# Fitting an antibody to a charged helical surface on an integrase

A surface that mixes charged and hydrophobic side chains sets a binder two tasks. It must cover the nonpolar groups closely, and it must compensate any charges it strips of water. The site considered here, a largely helical face of an integrase from Planctomycetota, poses both, with tryptophan, tyrosine and leucine lying among acidic and basic residues.

Target sequence, possibly a single domain of the protein: MKKHEWREKTEDGGVRLVTATRHAGKWALQSRLKSEMEWTKFPTIPLEDLEALREVIWNKYQRSRVPHGHVLEIDQLIERAKN

Starting antibody Fv: VH: EVKLHQSGAELVNPGASVKISCKAPGYTSTDNVIEWVKQRPGHGLEWIGEILLSKGLTNYNEKFKDKATFTADTSSNTAYMQLSSLTSDDSAVYYCAKGSLKYWGQGTTVTVSS VL: DIELTQSPSSMYASLGERVTITCKASQDIKKFLNWFQQKPGKSPKTLIYHASTLADGVPSRFSGSGSGQDYSLIISSLEFEDMGIYYCLQQRRTPSTFGGGTKLELK

Modelled complex:
Amino acid sequence: MKKHEWREKTEDGGVRLVTATRHAGKWALQSRLKSEMEWTKFPTIPLEDLEALREVIWNKYQRSRVPHGHVLEIDQLIERAKN
Amino acid sequence: EVKLHQSGAELVNPGASVKISCKAPGYTSTDNVIEWVKQRPGHGLEWIGEILLSKGLTNYNEKFKDKATFTADTSSNTAYMQLSSLTSDDSAVYYCAKGSLKYWGQGTTVTVSS
Amino acid sequence: DIELTQSPSSMYASLGERVTITCKASQDIKKFLNWFQQKPGKSPKTLIYHASTLADGVPSRFSGSGSGQDYSLIISSLEFEDMGIYYCLQQRRTPSTFGGGTKLELK
């Protein structure tokens, strides 16, 4: 299982914590506002989150921390989400 | 070291199909993503799409999704691109590449007779 | 699709001259930009990846810089073997797209 984490500022100045995991070729995402306790799971990953994940994965791929195939998988999900 | 070897030049009739091979020895198929690029004189370089050899997963440039079909043979670490319904616009040099276009094959010239 | 506009489309330069080629993207590509050199009858050769990282075996006279939408390839002191066509490529979003190329000729 591969785990990827990042943080985003919200429009109101808060912090959104995001965790993406890969298991058996499938990607899952959850997020939580730092001010809250509960994680929100996403059965279908939103396009904006896929684009953020791609940036994280690409940077890790460039440092040889993830295989190129993971970038391709995320790009497939992005194309599906656009349609 | 990555060496990509492509199949030889093709002279084909309009309406036919052609299949170009690209062999990438020395790597496991789980790490091999092969990208395909078209180059025509006066039109620069165009990205056609990519394939993950180990799983056959593909992403196509929408412009080429009805023209190009990617397949893979994981046992020989070889990617294939089939071009269908050939027209003069398909006459070009086609490259395969690996590692985010870091390593390039030697190119395959396809000439569609007019 | 993300468009890349290279400038100039062609240029003449003298040996030892500093050469700058630019690539402007239609949107922020976050340094997901590569530079290539192609000589007549040859495959493209990678010079720079991730906007500024020099590829193995590429002479140190080549460098890249930029961020956001604006990127540059610099040859600090032109040599005869540097003649050819230079392309930028973005891989920020599918489909990957190339710039139109810059033909570099000896004056």

All structures and outcomes here come from computed models of the complex, and none is measured. Numbering runs sequentially along each chain and follows no antibody scheme. Binder residues are labelled heavy or light, and unlabelled residues belong to the target. Each mutant is compared with the parent sequence, meaning the best design up to that point.

At the outset, the heavy chain covers His68, Gly69 and Leu72 and reaches Gln76. The light chain meets Glu51, Arg54 and Glu55, and both chains touch Trp58 and Asp75.

## 1. Heavy T58L

Heavy T58L, in CDR-H2, ranks worse than the parent sequence. Threonine and leucine both hydrogen-bond to Gln76 through their backbone, so the contacts do not explain the decline. Leucine adds hydrophobic surface without finding a partner, and threonine may suit the local backbone better.

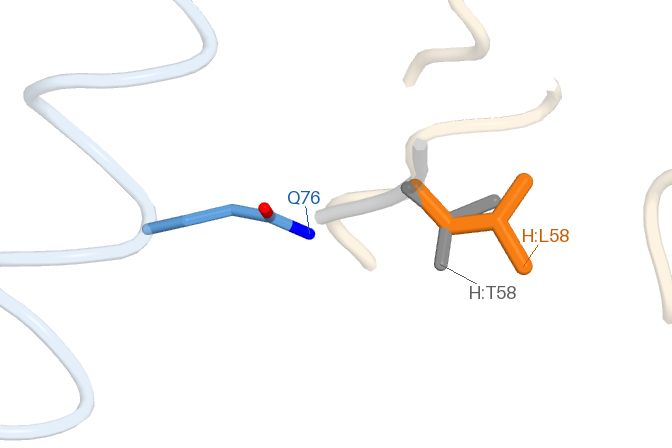
Heavy T58L beside Gln76, with the old side chain in gray, the new one in orange and the target's residues in blue. Dashes in these pictures mark polar contacts in a single prediction; only those that persist from model to model count as bonds in the text.

## 2. Heavy L57R and light R93Y

Heavy L57R with light R93Y comes out far behind in the prediction. In the parent sequence, heavy Leu57 grazes Leu72, Glu73 and Gln76, while light Arg93 in CDR-L3 forms a salt bridge with Glu51 and lies near the similarly charged Lys82. The mutant has no reliably modelled placement, so its contacts cannot be read. Tyrosine cannot supply the charge for that bridge, but either edit could be responsible.

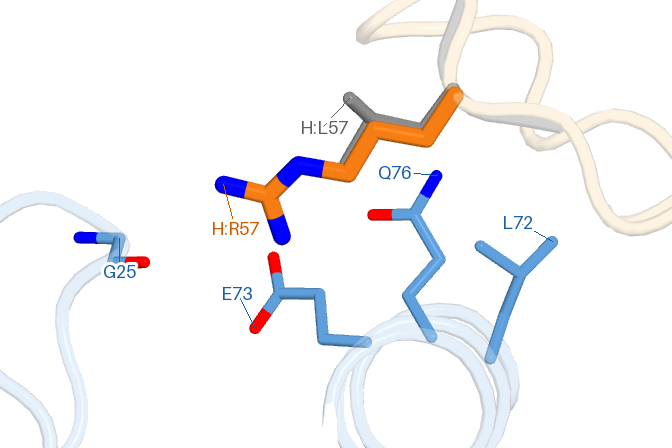
Heavy L57R, overlaid on the parent sequence's pose, with Gly25, Leu72, Glu73 and Gln76.

## 3. Heavy L57I and light R92Q

The pairing of heavy L57I and light R92Q is inferior by the score. Isoleucine rests against Leu72 and Gln76, which leucine only brushes, and light Gln92 keeps the arginine's backbone hydrogen bond to Arg54. Light Phe32 also gains contact with Asn59. Nothing here accounts for the result, a reminder that more contact need not mean better predicted binding.

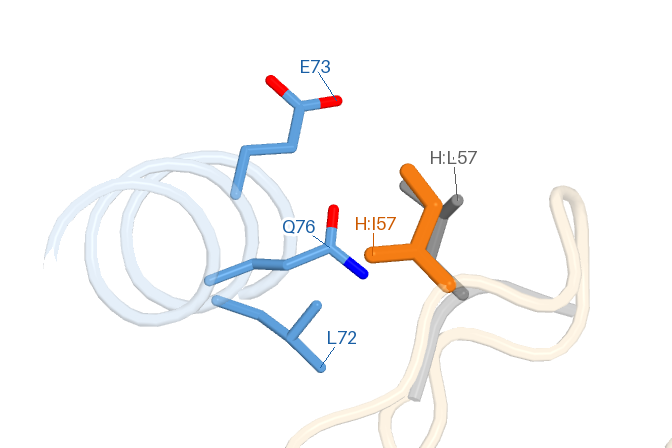
Heavy L57I with Leu72, Glu73 and Gln76.

## 4. Heavy D31Y and heavy T58S

With heavy D31Y and heavy T58S, computed binding goes down. In CDR-H1, a glancing contact from heavy Asp31 to Pro67 becomes an equally faint one from tyrosine to His68. Heavy Ser58 retains the backbone bond to Gln76. Elsewhere, Asp75 loses its packing with heavy Asn59 and its hydrogen bond with light Thr94, which may be a cost that the poorly engaged ring cannot repay.

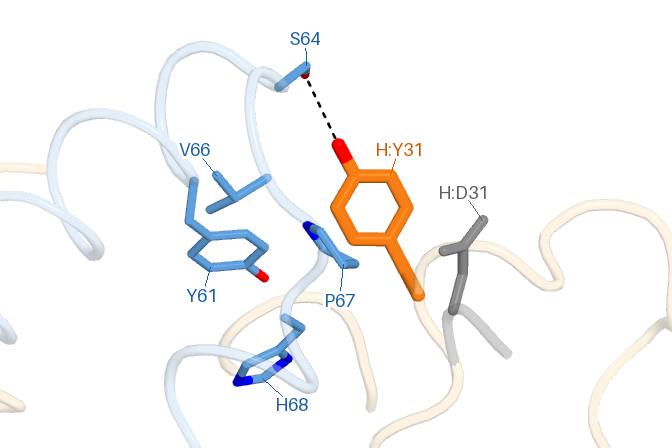
Heavy D31Y with Tyr61, Ser64, Val66, Pro67 and His68.

## 5. Heavy G99Y and light T94K

The calculation disfavors heavy G99Y combined with light T94K. In CDR-H3, tyrosine skims Tyr61 and His68 just as glycine does, although heavy Ser100 gains a hydrogen bond to His68. Light Lys94 replaces threonine's hydrogen bond to Asp75 with packing and a salt bridge, while heavy Asn59 loses its contact there. The lysine also approaches Arg54, so repulsion may offset the bridge, though the tyrosine could be a burden as well.

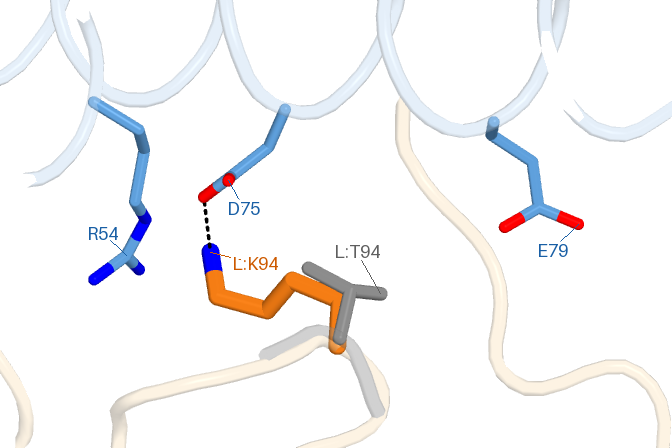
Light T94K with Arg54, Asp75 and Glu79.

## 6. Light F32H

Light F32H, in CDR-L1, comes out ahead in the prediction. Phenylalanine lies against Glu55 and Trp58. Histidine keeps the Trp58 contact and uses its ring nitrogens to hydrogen-bond with Arg54 and Glu55, plausibly a better match for these charged neighbors.

The gain comes despite losses. The salt bridge from light Lys30 to Glu55 disappears, as do the Asp75 contacts of heavy Asn59 and light Thr94, and light Arg92 now lies near the positive Arg54. This mutant becomes the parent sequence.

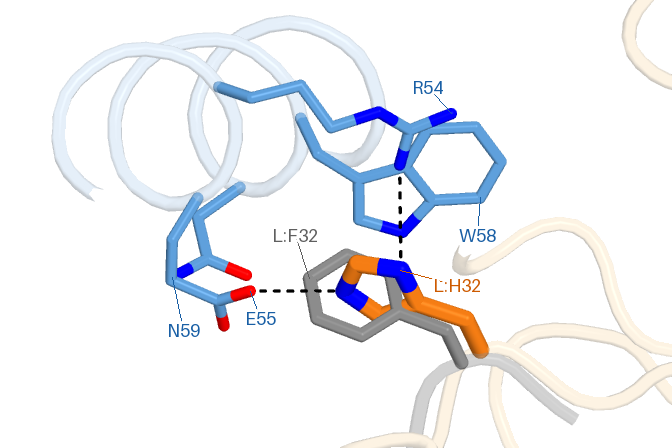
Light F32H with Arg54, Glu55, Trp58 and Asn59.

## 7. Heavy E50R and light R92L

Adding heavy E50R and light R92L gives a mutant that ranks worse. Heavy Glu50, in CDR-H2, touches Leu72 but places a negative charge near Asp75. Arginine keeps the packing and bridges to Asp75, at the price of approaching Arg54.

Light Leu92 removes a positive charge near Arg54 but gives up a salt bridge to Glu55, and it makes only faint contact with either. Packing also lapses between heavy Asn59 and Gln76 and between light Gln91 and Trp58. These losses may outweigh the new bridge.

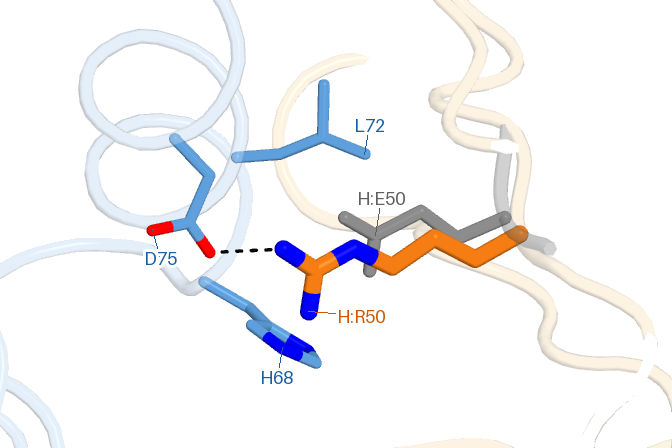
Heavy E50R with His68, Leu72 and Asp75.

## 8. Light H32I and light R92L

Light H32I together with light R92L is superior by the score. Isoleucine stays against Trp58 but cannot make histidine's hydrogen bonds to Arg54 and Glu55. Light Leu92 again sheds both the Glu55 bridge and the repulsion with Arg54. Light Arg93 now packs against Glu51 and lies near Arg54 instead of Lys82, while heavy Leu52 loses contact with Leu72.

The histidine's hydrogen bonds are evidently dispensable in this setting, and two aliphatic side chains may fit better together near Trp58. Neither edit can be credited alone, but both enter the parent sequence.

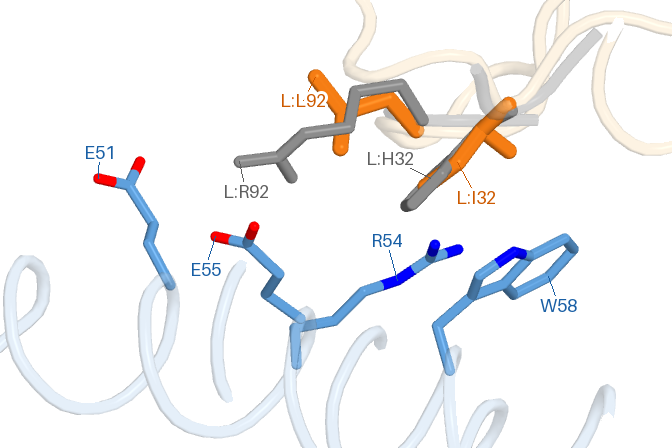
Light H32I and light R92L with Glu51, Arg54, Glu55 and Trp58.

## 9. Heavy V33P and heavy T58I

Computed binding falls steeply with heavy V33P and heavy T58I. Proline covers His68 and Leu72 as valine does, and isoleucine keeps the backbone bond to Gln76. Heavy Asn59 loses Gln76, but heavy Leu57 gains packing on Leu72 and light Thr94 regains its bond to Asp75. Such modest shifts hardly explain the drop. Proline, which restricts the backbone and lacks an amide hydrogen, may strain CDR-H1, though every mutant replacing heavy Thr58 has also fallen behind.

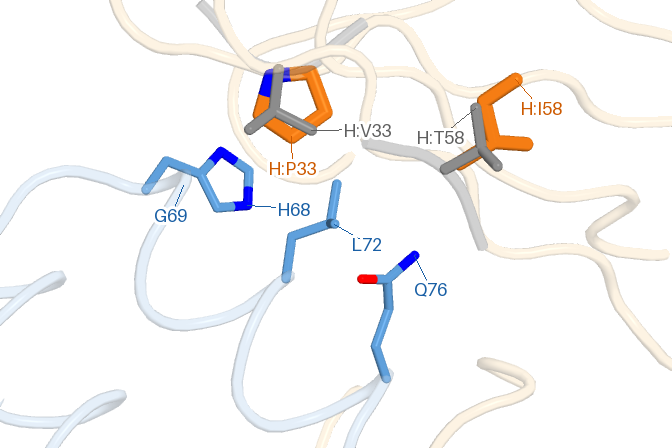
Heavy V33P and heavy T58I with His68, Gly69, Leu72 and Gln76.

## 10. Heavy S100I and light T53I

Heavy S100I with light T53I is strongly disfavored by the calculation. Isoleucine exchanges serine's hydrogen bond to Tyr61 for packing against Trp58, Tyr61 and His68, while heavy Gly99 gains a backbone bond to Tyr61. Light position 53, in CDR-L2, has no stable target contact in either form. Suspicion therefore falls mainly on heavy Ile100, whose branched side chain may fit poorly among the rings.

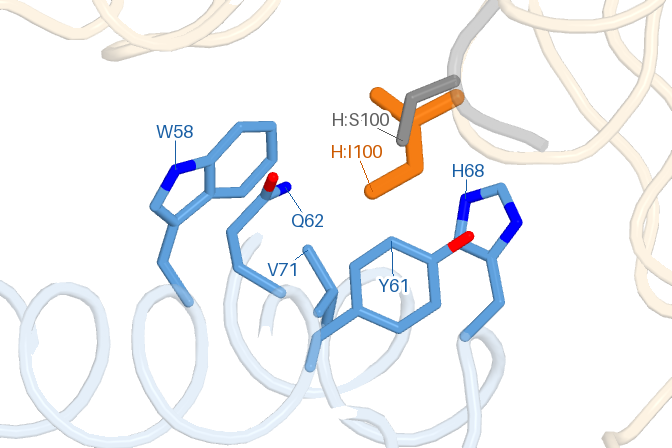
Heavy S100I with Trp58, Tyr61, Gln62, His68 and Val71.

## 11. Heavy E50R and heavy G99D

The mutant carrying heavy E50R and heavy G99D ranks better. Arginine again replaces the repulsion at Asp75 with a salt bridge, while touching Leu72 and approaching Arg54. Heavy Asp99 only brushes Tyr61, where glycine brushes both Tyr61 and His68. Heavy Leu57 settles against Leu72, Glu73 and Gln76, heavy Asn59 releases Gln76, and light Arg93 is no longer close to Arg54.

The bridge is an attractive explanation, but it also forms in mutant 7, which falls behind. The aspartate or the altered light chain may make the difference. Both edits join the parent sequence.

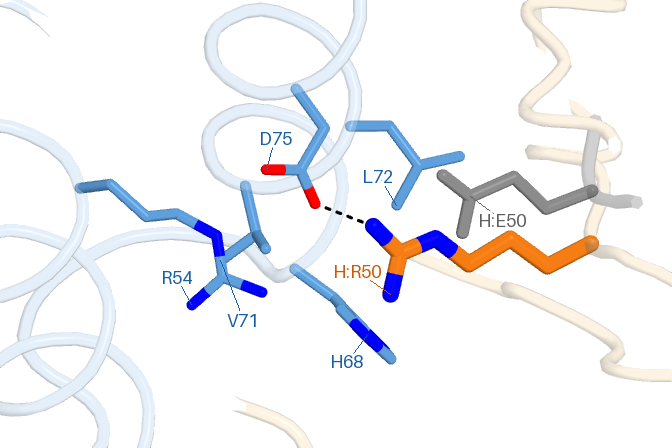
Heavy E50R with Arg54, His68, Val71, Leu72 and Asp75.

## 12. Heavy K55S

Heavy K55S leaves computed binding about level, and the parent sequence stands. This CDR-H2 lysine bridges to Glu73 in the starting design, but by now it merely sits near the positive Arg22. Serine makes no lasting contact. Removing the like charge brings no clear benefit, perhaps because water screens it at the edge of the interface.

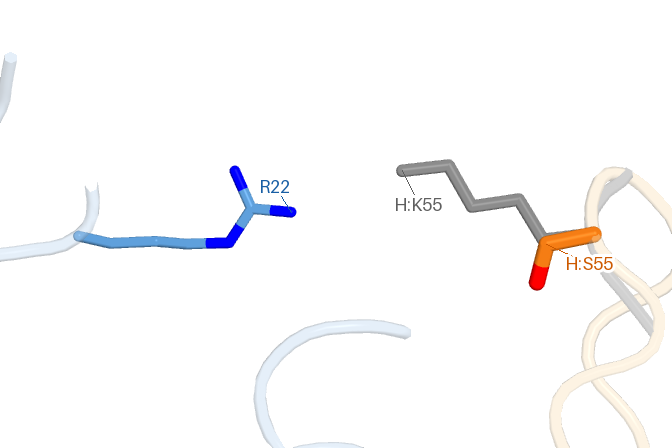
Heavy K55S with Arg22.

## 13. Heavy S100L

On its own, heavy S100L ranks far worse. Serine already touches Trp58 and hydrogen-bonds to Tyr61, whereas leucine packs against both and loses the bond. This single edit supports the suspicion raised by isoleucine: branched hydrophobic bulk seems a poor substitute for the small hydroxyl group.

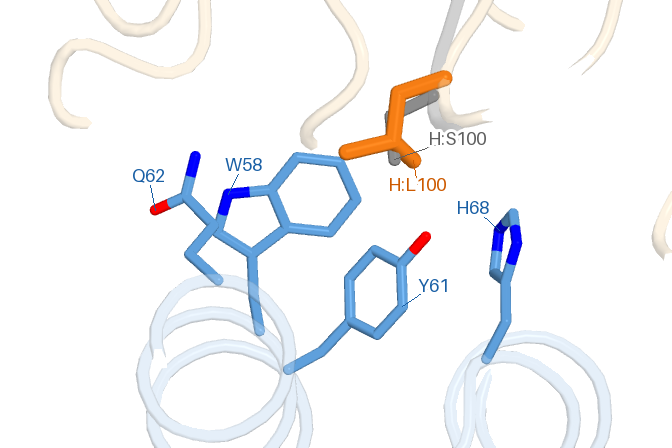
Heavy S100L with Trp58, Tyr61, Gln62 and His68.

## 14. Heavy N59Y

Heavy N59Y is markedly inferior by the score. The CDR-H2 asparagine lies against Leu72 and hydrogen-bonds to its backbone, while tyrosine contacts Glu79 instead. The bond from heavy Thr58 to Gln76 also breaks. Apparently the large ring dislodges a closely fitted stretch of the loop.

Other changes do not make up for this: heavy Lys55 bridges to Glu73, heavy Ser100 gains a backbone bond to Tyr61, and heavy Arg50 is no longer near Arg54.

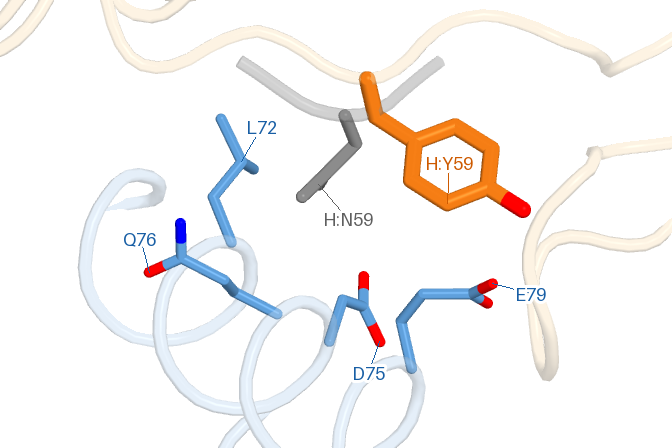
Heavy N59Y with Leu72, Asp75, Gln76 and Glu79.

## 15. Heavy S29F and heavy K55S

Heavy S29F with heavy K55S roughly ties with the parent sequence and is not kept. Neither serine nor phenylalanine at heavy position 29, in CDR-H1, holds a contact with the target, and heavy Ser55 again removes the charge near Arg22. Light Lys30 recovers its salt bridge to Glu55 without a clear effect on the ranking.

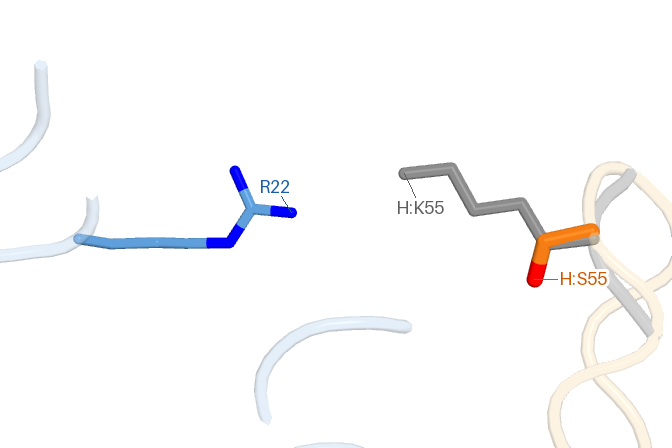
Heavy K55S with Arg22.

## 16. Heavy S100M

Heavy S100M ranks about the same, so serine stays. Methionine packs against Trp58, Tyr61 and Gln62 and bonds to Tyr61 through its backbone. Light His50 also gains packing and a hydrogen bond with Gln62. Size alone therefore cannot explain the leucine and isoleucine results. A flexible, unbranched chain may find room where branched ones cannot, while preserving a polar link from this position to Tyr61.

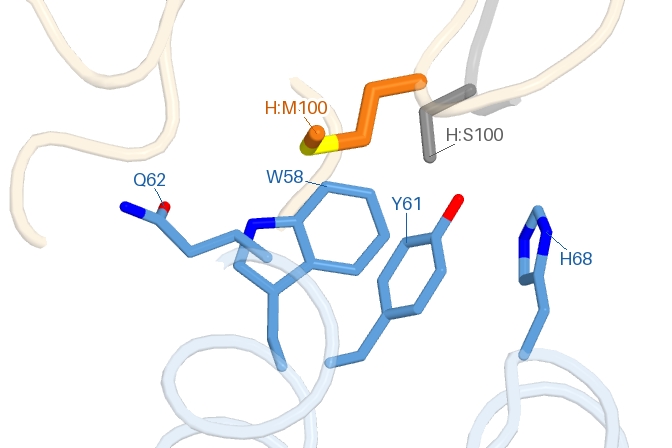
Heavy S100M with Trp58, Tyr61, Gln62 and His68.

## 17. Light Q91G

Light Q91G, in CDR-L3, falls far behind in the prediction. Glycine keeps the backbone hydrogen bond to Arg54 but has no side chain to lay against Trp58. New contacts between light His50 and Gln62 do not compensate. The deletion probably leaves a gap beside the indole ring and may also loosen the loop.

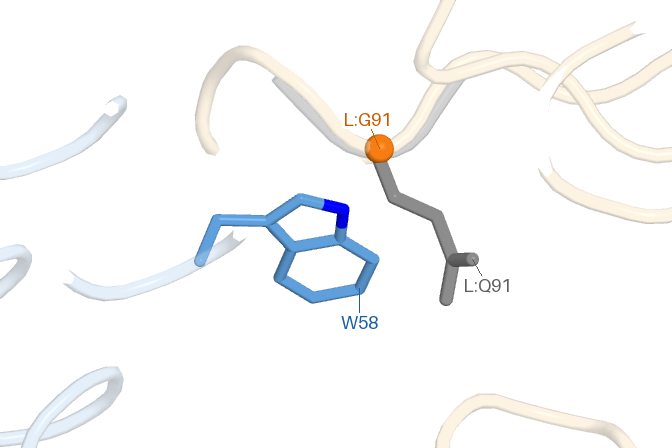
Light Q91G with Trp58.

## What this target wants from a binder

The best design is mutant 11, which differs from the start by heavy E50R, heavy G99D, light F32I and light R92L. It ranks far better than the starting Fv, and its interface is predicted with confidence.

Final sequence: VH: EVKLHQSGAELVNPGASVKISCKAPGYTSTDNVIEWVKQRPGHGLEWIGRILLSKGLTNYNEKFKDKATFTADTSSNTAYMQLSSLTSDDSAVYYCAKDSLKYWGQGTTVTVSS VL: DIELTQSPSSMYASLGERVTITCKASQDIKKILNWFQQKPGKSPKTLIYHASTLADGVPSRFSGSGSGQDYSLIISSLEFEDMGIYYCLQQLRTPSTFGGGTKLELK

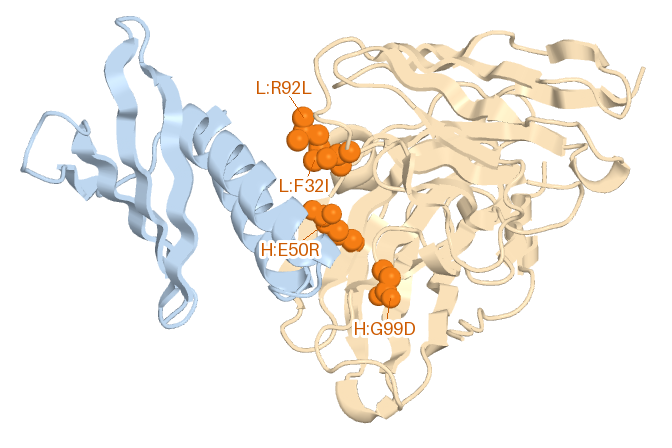
The final complex, with the target in pale blue, the binder in pale orange and side chains that differ from the start as orange spheres.

The predictions favor close coverage of Trp58 and Leu72. Around Trp58, they support an aliphatic residue at light 32, paired with leucine at light 92, and a glutamine side chain at light 91. The backbones of light 91 and 92 bond to Arg54. Heavy 100 suits a small hydroxyl group directed at Tyr61, with methionine tolerated.

Leu72 is covered by heavy Val33, Arg50, Leu57 and Asn59. The compact amide at heavy 59 is favored for reaching the target's backbone, and threonine remains the preferred residue at heavy 58, beside Gln76. In the final model, heavy Asp31 also bonds to the backbone of His68 and Gly69.

The favored design meets Glu51 with light Arg93, and Asp75 with heavy Arg50 and light Thr94. Heavy Arg50 is favored only alongside heavy Asp99 and the edited light chain, and the nearby Arg54 may limit the value of added positive charge. Heavy positions 29 and 55 appear to matter little.

The clearest things to avoid are branched hydrophobic residues at heavy 100, a bulky ring at heavy 59 and loss of the side chain at light 91. Proline at heavy 33 and removal of light Arg93 are also suspect, though each appears only alongside another edit.